Target, a DUF1652 domain-containing protein from Pseudomonas: MTVNTYQAAEEAVKTLEKSFAPLRCVAEVWDYGERIRFRIFDGDDEPLLTVEEIVRKRFSQPAELQAVISTARARLRELGNVLDERSD

Starting antibody Fv: VH: EVQLVESGGGLVQPGGSLRLSCAASGFTLSDHRMHWVRQAPGKGLEWVASIHADYGSTSYADSVKGRFTISADTSKNTAYLQMNSLRAEDTAVYYCARDDLDLKPYDVLAYWGQGTLVTVSS VL: DIQMTQSPSSLSASVGDRVTITCRASQSIYKALAWYQQKPGKAPKLLIYSADNLVSGVPSRFSGSRSGTDFTLTISSLQPEDFATYYCQQSYDDPETFGQGTKVEIK

Predicted starting complex, target first:
């Protein structure tokens, strides 16, 4: 019953920011909780990958969020980055 | 060039099974969400299922849940639709389709195969 | 499930006519709407994404717009190759759903 339209977005941000270690990820909520954007940086704080908009369908369902993360991780590996393993 | 080629359609009796294949070329399947969309003869489009090829997250239309299974084999660059417990209303041309990561932020069906016909009849 | 109500179901028009097709969503879908063109015996072709963005290579006579949950595809000057069936599709929430289609026929 107490479903905060912002709550899923805030939870997704926390998940995203942990998902690309050792690279730094910064994620933010916008559009009243309907959208997220995130950016991943190299060790020189240069952006490696920017995902401009993730909509509620993608970030509010755990399996969909993991698909977003998986795609972004694959792109980072194609760019030559080594990422820590994830359990999921 | 992106190409999607469906195969595996045919005539099957009610209660039977078929597996459709969607062979992809010109891109790496693993980065993409693949979809199946069907169209009964003379009717409109009906979305059936989707899968993220690498992670394996799936989604299904209510009309096929529990009977159809979408899957992907990235080593073969191929998506599949396993169709069980087929019914006459499943008769349709089945298309596979791919998203386009540049047409953000919503999923769209940017690339389509030619379709394969499934006929479910006694 | 989100229902997409497309209208009209068919129309007759002449070359050069302005054609307008509408879809209404049963709830807010933000801009998560695409338009497709389908000719007989062929797979659909994506025309418009995110309600109003024209796909590269699609003629500029095609345009999309949104007002709340009402979405419109406009063909400003109908050409012979535009006689086809048009579908809207929402992708805001699963299951993704199509409108019933609009057949555009030569008058």
């Amino acid at each position: 019953m107490t479903v905060n339209t912002y709550q899923a977005a805030e939870e997704a941000v926390k998940t995203l920011e942990k998902s690309f270690a050792p690279l730094r990820c910064v994620a933010e909520v916008w559009d009243y909780g309907e959208r997220i954007r995130f950016r991943i940086f190299d060790g020189d704080d240069e952006p490696l990958l920017t995902v401009e908009e993730i909509v509620r369908k993608r970030f509010s369902q755990p399996a969909e969020l993991q698909a977003v993360i998986s795609t972004a991780r694959a792109r980072l590996r194609e760019l030559g980055n080594v990422l820590d393993e994830r359990s999921d | 060039e992106v190409q999607l080629v469906e195969s595996g359609g045919g005539l099957v009796q009610p209660g039977g099974s078929l597996r459709l294949s969607c062979a992809a070329s010109g891109f790496t399947l693993s980065d993409h969400r693949m979809h199946w969309v069907r169209q009964a003869p003379g009717k409109g489009l009906e979305w059936v299922a989707s899968i993220h090829a690498d992670y394996g997250s799936t989604s299904y239309a209510d009309s096929v849940k529990g009977r159809f299974t979408i899957s992907a084999d990235t080593s073969k660059n191929t998506a599949y639709l396993q169709m069980n417990s087929l019914r006459a209303e499943d008769t349709a041309v089945y298309y596979c389709a791919r998203d386009d990561l540049d047409l953000k932020p919503y999923d769209v069906l940017a690339y389509w195969g030619q379709g394969t016909l499934v006929t479910v009849s006694s | 499930d989100i229902q997409m109500t497309q209208s009209p179901s068919s129309l007759s028009a002449s070359v050069g006519d302005r054609v307008t097709i509408t879809c209404r969503a049963s709830q807010s879908i933000y801009k998560a709407l695409a338009w497709y063109q389908q000719k007989p015996g062929k797979a659909p072709k994506l025309l418009i994404y995110s309600a109003d963005n024209l796909v590269s290579g699609v003629p500029s006579r095609f345009s999309g717009s949104r007002s709340g949950t009402d979405f419109t595809l406009t063909i400003s000057s109908l050409q012979p190759e535009d006689f086809a069936t048009y579908y809207c599709q929402q992708s805001y929430d699963d299951p993704e759903t199509f409108g019933q289609g609009t057949k555009v026929e030569i008058k």

The starting binder covers a helical face around A63, E64, A67 and S70, and reaches V55, K57 and R35 nearby. Binder residues are marked HC (heavy chain) or LC (light chain); unmarked residues are the target's. Numbering is sequential along each chain. All structures and binding effects here are computed predictions, not laboratory measurements.

HC D54 in CDR-H2 grazes S70, and LC S91 in CDR-L3 makes a backbone hydrogen bond to K57. Which is predicted to bind more tightly, the starting design or a variant with HC D54L and LC S91N?

Result: Neither; they look equivalent, and the start remains the running best. The leucine finds no lasting contact and the asparagine only brushes K57. A new hydrogen bond from HC S57 to E64 may offset the losses.

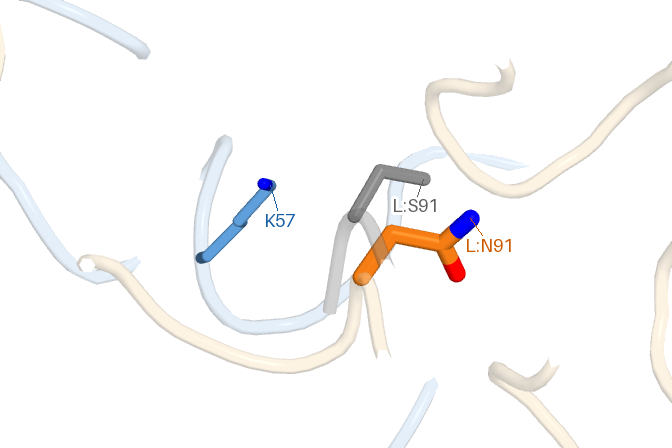
LC S91N beside K57, with the old side chain gray, the new one orange and target residues blue. Here and below, any dashes link polar atoms that lie close in one sampled model; the description keeps to bonds found in a majority of the models.

In CDR-L3, LC Y92 hydrogen-bonds to E34 and LC E96 forms a salt bridge with K57. With LC Y92K and LC E96Q, would predicted binding remain the same?

Result: No, it would decrease. The variant has no reliable placement. Both edits make the loop more positive near K57, a plausible cost that cannot be assigned to either alone.

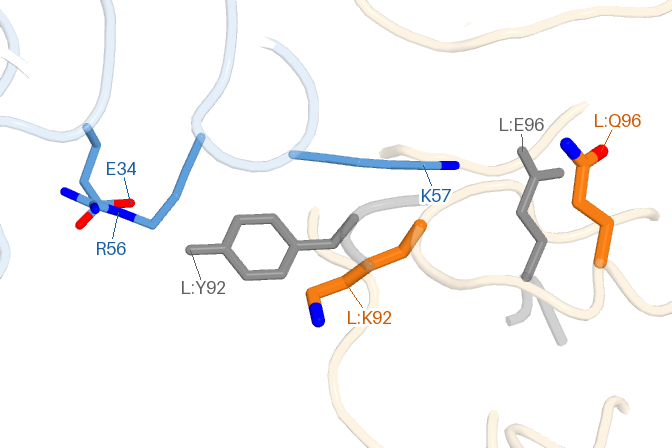
LC Y92K and LC E96Q with E34, R56 and K57.

HC S57 in CDR-H2 rests against A63. Would HC S57K be expected to raise or lower binding?

Result: Lower it, most likely. The docking becomes uncertain. A long, charged side chain may fit poorly against this small nonpolar patch, despite the acidic E64 next door.

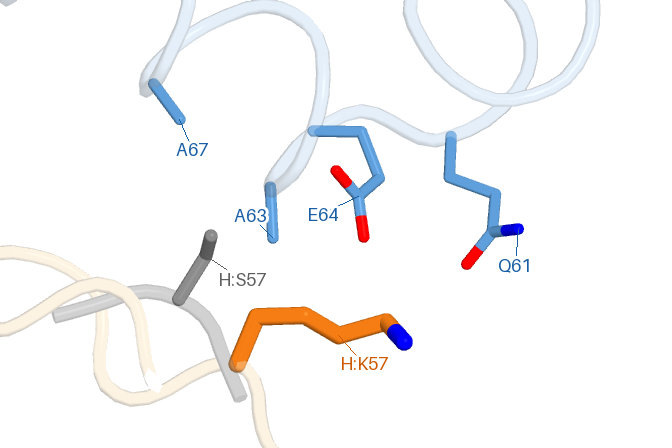
HC S57K with A63, E64 and A67.

LC D93 in CDR-L3 only skims K57. Is there any predicted binding penalty from LC D93S?

Result: None, and no bonus either, so the edit is dropped. The serine holds no regular contact, suggesting that this aspartate contributes little in the starting pose.

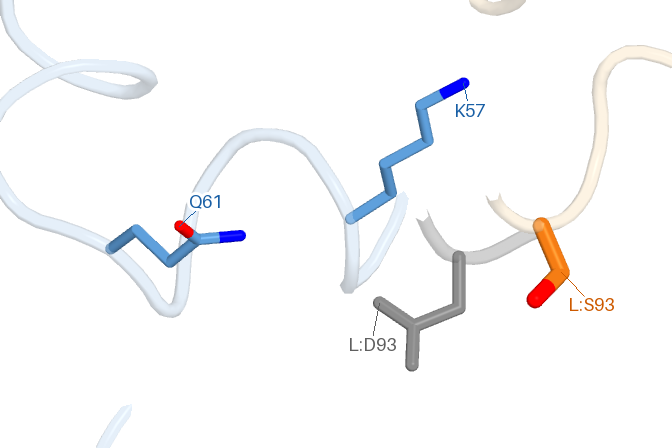
LC D93S with K57 and Q61.

HC R33 in CDR-H1 forms a salt bridge with E64 but lies near the like-charged R58. Is the predicted effect of HC R33N on affinity positive, negative or null?

Result: Negative. No dependable pose emerges. Asparagine relieves the repulsion but probably offers too little to replace the salt bridge.

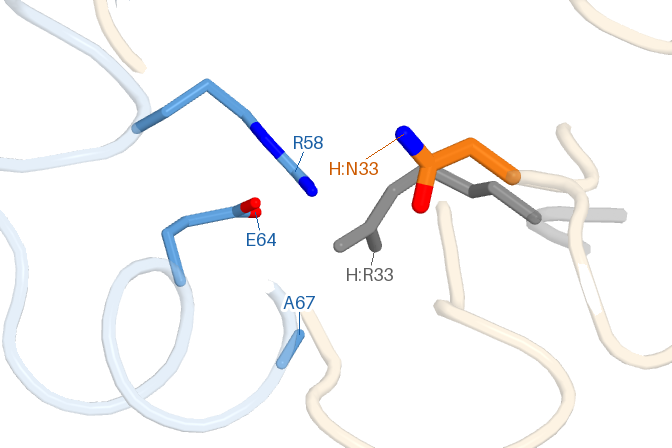
HC R33N with R58, E64 and A67.

HC R33 still pairs with E64, while HC L101 in CDR-H3 has no stable contact. Can you tell whether HC R33F with HC L101D affects predicted binding?

Result: It doesn't appear to, and the start stays. The phenylalanine lies against E64 and A67, the aspartate stays unengaged, and HC L103 gains contact with V51, T71 and A72. Nonpolar packing may compensate for the lost salt bridge.

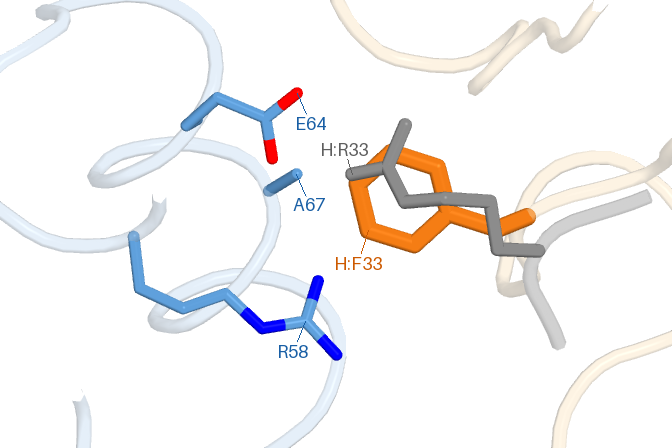
HC R33F with R58, E64 and A67.

HC D54 sits at the fringe of the site, just reaching S70. Compare the HC D54Q variant with the running best: which is predicted to bind more tightly?

Result: The variant, which becomes the running best. Glutamine also just reaches S70, so its own contacts do not explain the gain. The benefit may be indirect, as HC S57 now hydrogen-bonds to E64 and HC Y106 trades R35 for E53.

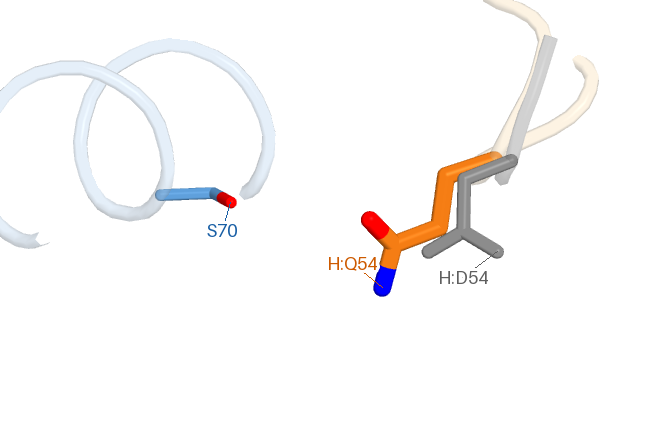
HC D54Q near S70, with the old binder laid onto the new pose.

HC R33 now touches R58 as well as pairing with E64, and HC D102 in CDR-H3 pairs with R75. If HC R33D and HC D102Q were the only differences, would predicted binding remain the same?

Result: No, it would fall sharply. The complex cannot be placed with confidence. Both salt bridges are given up and an acid is set beside E64; any of these could contribute.

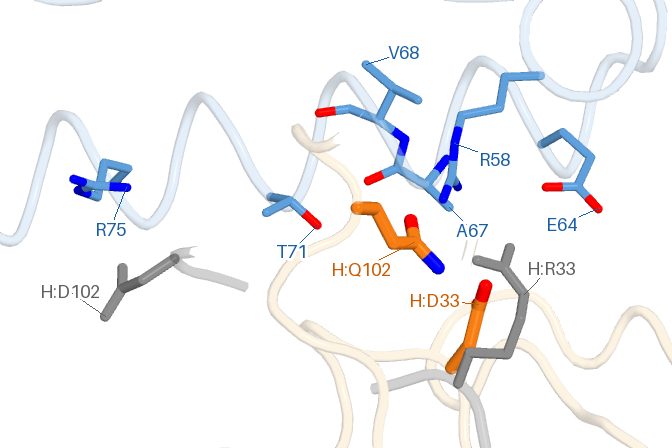
HC R33D and HC D102Q with R58, E64 and R75.

HC Y55 in CDR-H2 covers Q66, A67 and S70, while HC R33 meets R58 and E64. Would HC R33F with HC Y55K be expected to raise or lower binding?

Result: Lower it greatly, most likely. The pose is unresolved. Since the phenylalanine was tolerated in another pairing, suspicion falls on the lysine, which brings charge to an uncharged stretch of helix.

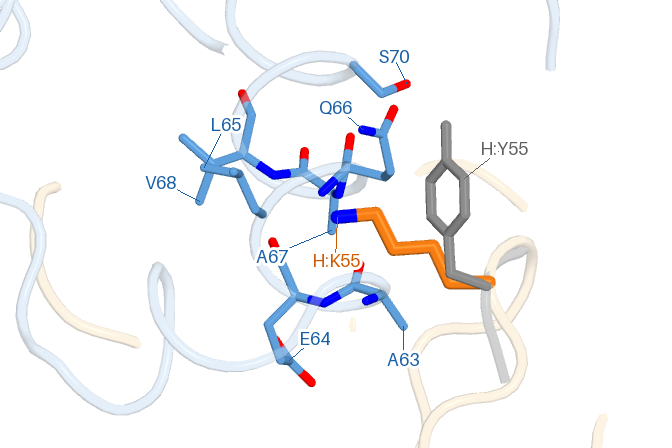
HC Y55K with Q66, A67 and S70, the variant laid onto the earlier design's pose.

LC Y30 in CDR-L1 hydrogen-bonds to the target's D31 and leans on it and R35; LC D94 in CDR-L3 pairs with K57. Any predicted penalty from LC Y30F with LC D94L?

Result: Yes, a large one. No trustworthy docking remains. Each edit removes a polar group that had a partner, and either loss could matter.

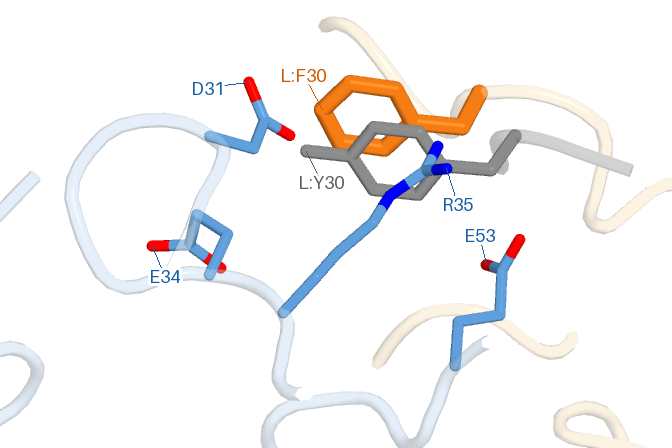
LC Y30F with the target's D31, E34, R35 and E53.

HC Y55 lies along Q66, A67 and S70, and LC D94 pairs with K57. Is the predicted effect of HC Y55F with LC D94E positive, negative or null?

Result: Strongly negative. The binder's position becomes uncertain, although ring and charge are both preserved. The missing hydroxyl or the longer acid may be responsible, but no modelled contacts settle it.

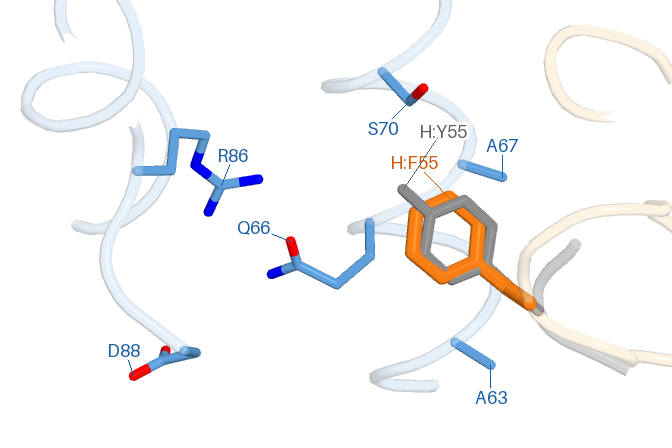
HC Y55F with Q66, A67, S70 and R86.

LC S91 bonds to K57 through its backbone, and LC D93 grazes the same lysine. Do LC S91G and LC D93N together affect predicted binding?

Result: They seem to: binding weakens. Both contacts survive, but LC E96 loses its salt bridge with K57 while HC D107 gains one. Glycine may loosen the loop, though the contacts give no clear explanation.

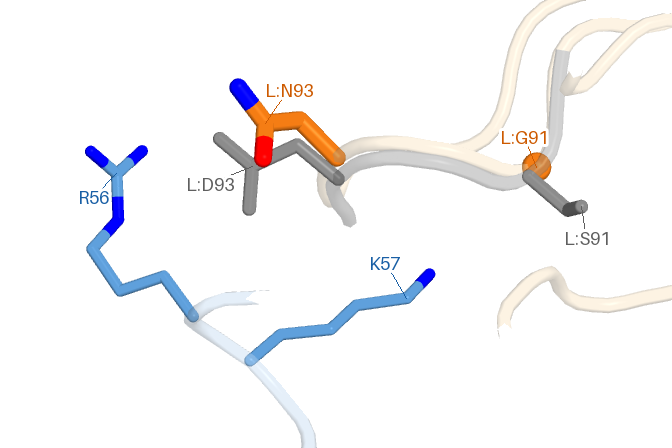
LC S91G and LC D93N with R56 and K57.

LC A32 in CDR-L1 has no persistent contact with the target. Which is predicted to bind more tightly, the LC A32Y variant or the running best?

Result: The running best. The variant lacks a credible pose, perhaps because this arrangement of the chains leaves too little room for a large ring.

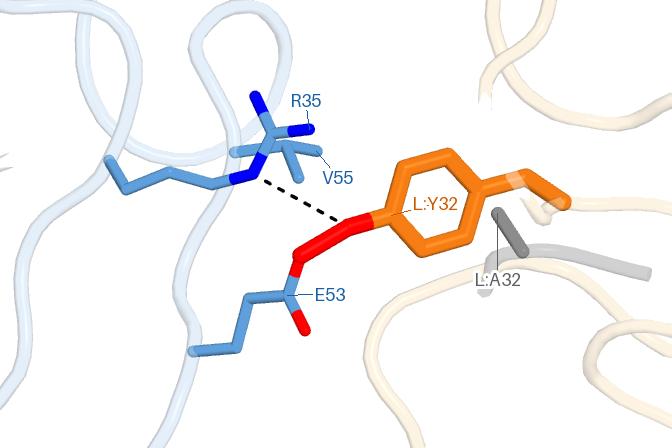
LC A32Y with R35, E53 and V55.

HC Y55 still covers Q66, A67 and S70. If HC Y55R were the only difference, would predicted binding remain the same?

Result: No, it would drop steeply. The model no longer settles on a pose. Taken with the lysine variant, this suggests that a long cation suits the spot poorly, possibly because R86 is near.

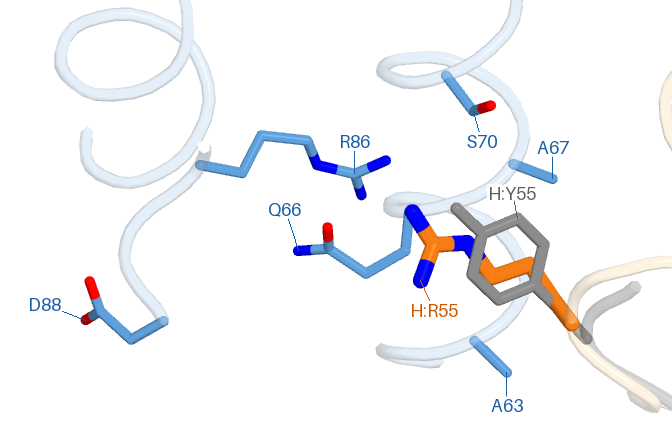
HC Y55R with Q66, A67, S70 and R86.

In CDR-H2, HC Q54 brushes S70, HC Y55 covers the helix, and HC S57 hydrogen-bonds to E64; LC E96 pairs with K57. Would HC Q54D, HC Y55A, HC S57I and LC E96Y together be expected to raise or lower binding?

Result: Raise it, most likely, and all four carry forward. The pose shifts. The restored HC D54 hydrogen-bonds to S70 and pairs with R86, HC A55 nestles against Q66 and A67, HC I57 contacts A63 and E64, and LC Y96 hydrogen-bonds to K57. HC D31 also engages T71, A74 and R77. The small alanine may let the helix approach, but no edit can take sole credit.

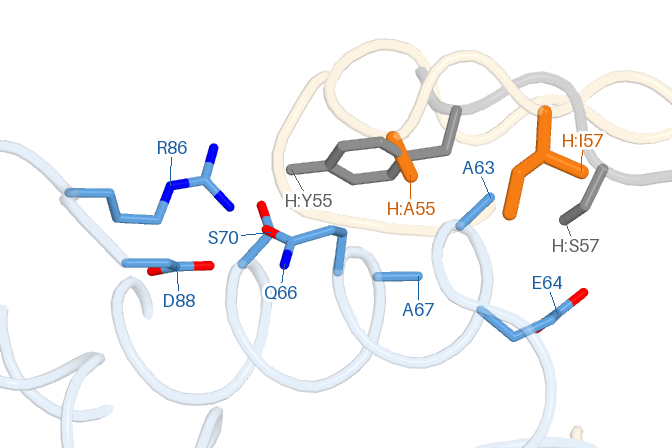
HC Y55A and HC S57I with A63, E64, Q66 and A67.

HC R33 pairs with E64, the HC L101 backbone bonds to R75, HC K104 in CDR-H3 skims R58, and LC Y96 bonds to K57. Any predicted penalty from combining HC R33H, HC L101A, HC K104N and LC Y96E?

Result: Yes, a heavy one. The histidine and alanine make only glancing contacts, and the asparagine and glutamate none that last. The glutamate does not recover its old salt bridge, suggesting that the shifted pose has different needs.

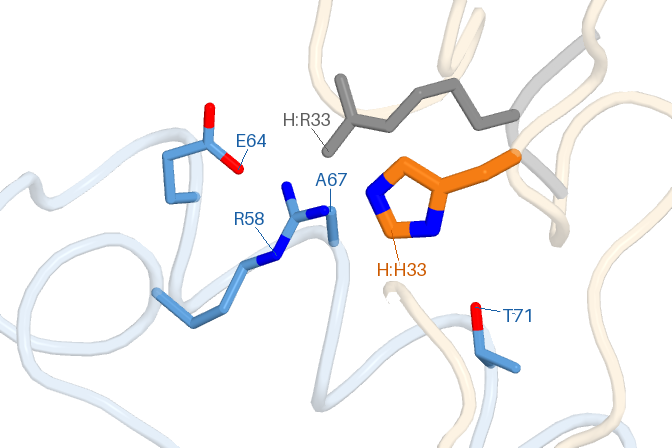
HC R33H with R58, E64, A67 and T71.

HC D102 forms a salt bridge with R75, and LC A32 remains unengaged. Is the predicted effect of HC D102L with LC A32Y positive, negative or null?

Result: Positive, giving a new running best. The pose shifts again. The leucine lies against L49 and R75, while the tyrosine hydrogen-bonds to R35 and E53 and covers V55. That tyrosine lowered predicted binding on its own earlier, so it probably depends on the altered pose or its partner edit.

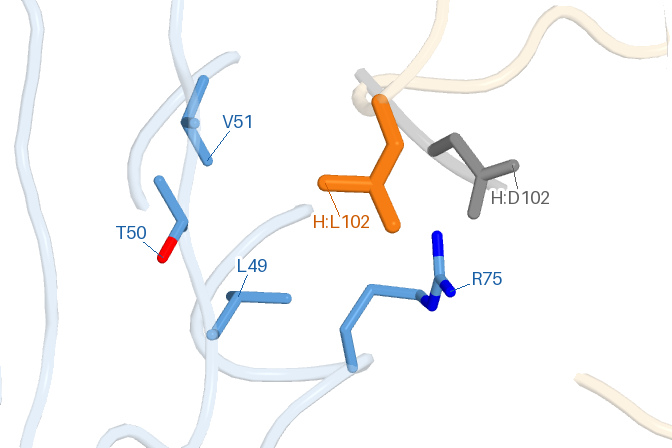
HC D102L with L49, V51 and R75.

HC R33 still pairs with E64 close to the like-charged R58, and HC T58 in CDR-H2 has no regular contact. Do HC R33F and HC T58I together affect predicted binding?

Result: They seem to: binding improves, and both are kept. The phenylalanine sits against R58 and A67, and HC Y106 gains a hydrogen bond to T71, though HC L102 leaves L49. Swapping repulsion for ring packing is a likely benefit in this pose, but the isoleucine, while unengaged, may help indirectly.

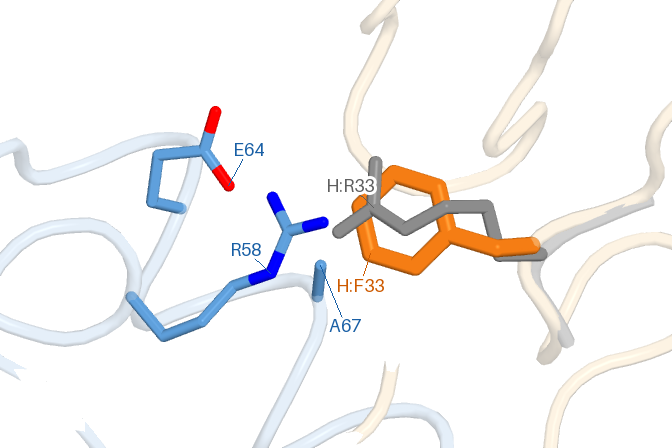
HC R33F with R58, E64 and A67.

This variant is the overall best, predicted to bind far better than the start and with a confidently modelled interface: VH: EVQLVESGGGLVQPGGSLRLSCAASGFTLSDHFMHWVRQAPGKGLEWVASIHADAGIISYADSVKGRFTISADTSKNTAYLQMNSLRAEDTAVYYCARDDLLLKPYDVLAYWGQGTLVTVSS VL: DIQMTQSPSSLSASVGDRVTITCRASQSIYKYLAWYQQKPGKAPKLLIYSADNLVSGVPSRFSGSRSGTDFTLTISSLQPEDFATYYCQQSYDDPYTFGQGTKVEIK

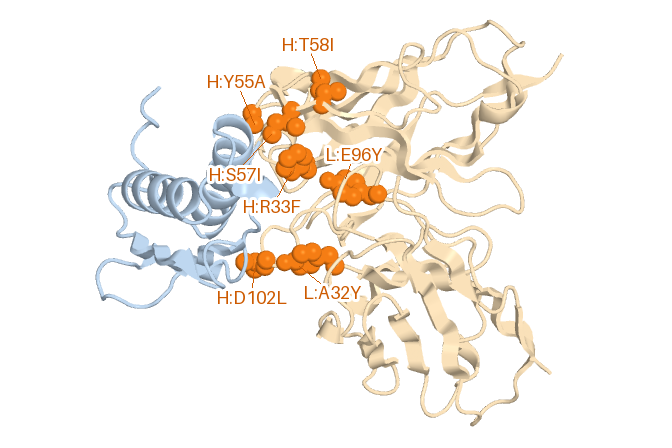
The final complex, target pale blue and binder pale orange, with side chains that differ from the start as orange spheres.

The predictions favor a binder that covers the target's helix with uncharged side chains: an aromatic at HC 33 against R58 and A67, a small residue at HC 55, and a branched nonpolar one at HC 57. HC H52 and HC Y106 hydrogen-bond to the backbone of A67, and HC L101 covers V51, T71 and A72. Around this core they favor matched charges: HC D31 with R77, HC D54 with R86, HC D107 with R58, LC D93 and LC D94 with K57, HC K104 with E52, and LC K31 with E53. Tyrosines at LC 32 and LC 96 add hydrogen bonds to E53 and K57.

They disfavor long cations at HC 55 and HC 57, small polar residues at HC 33, and combinations that strip polar partners from K57. Several favored residues arrive only in groups, and those at HC 33 and LC 32 fare differently in earlier designs, so each preference is best read as belonging to this modelled pose.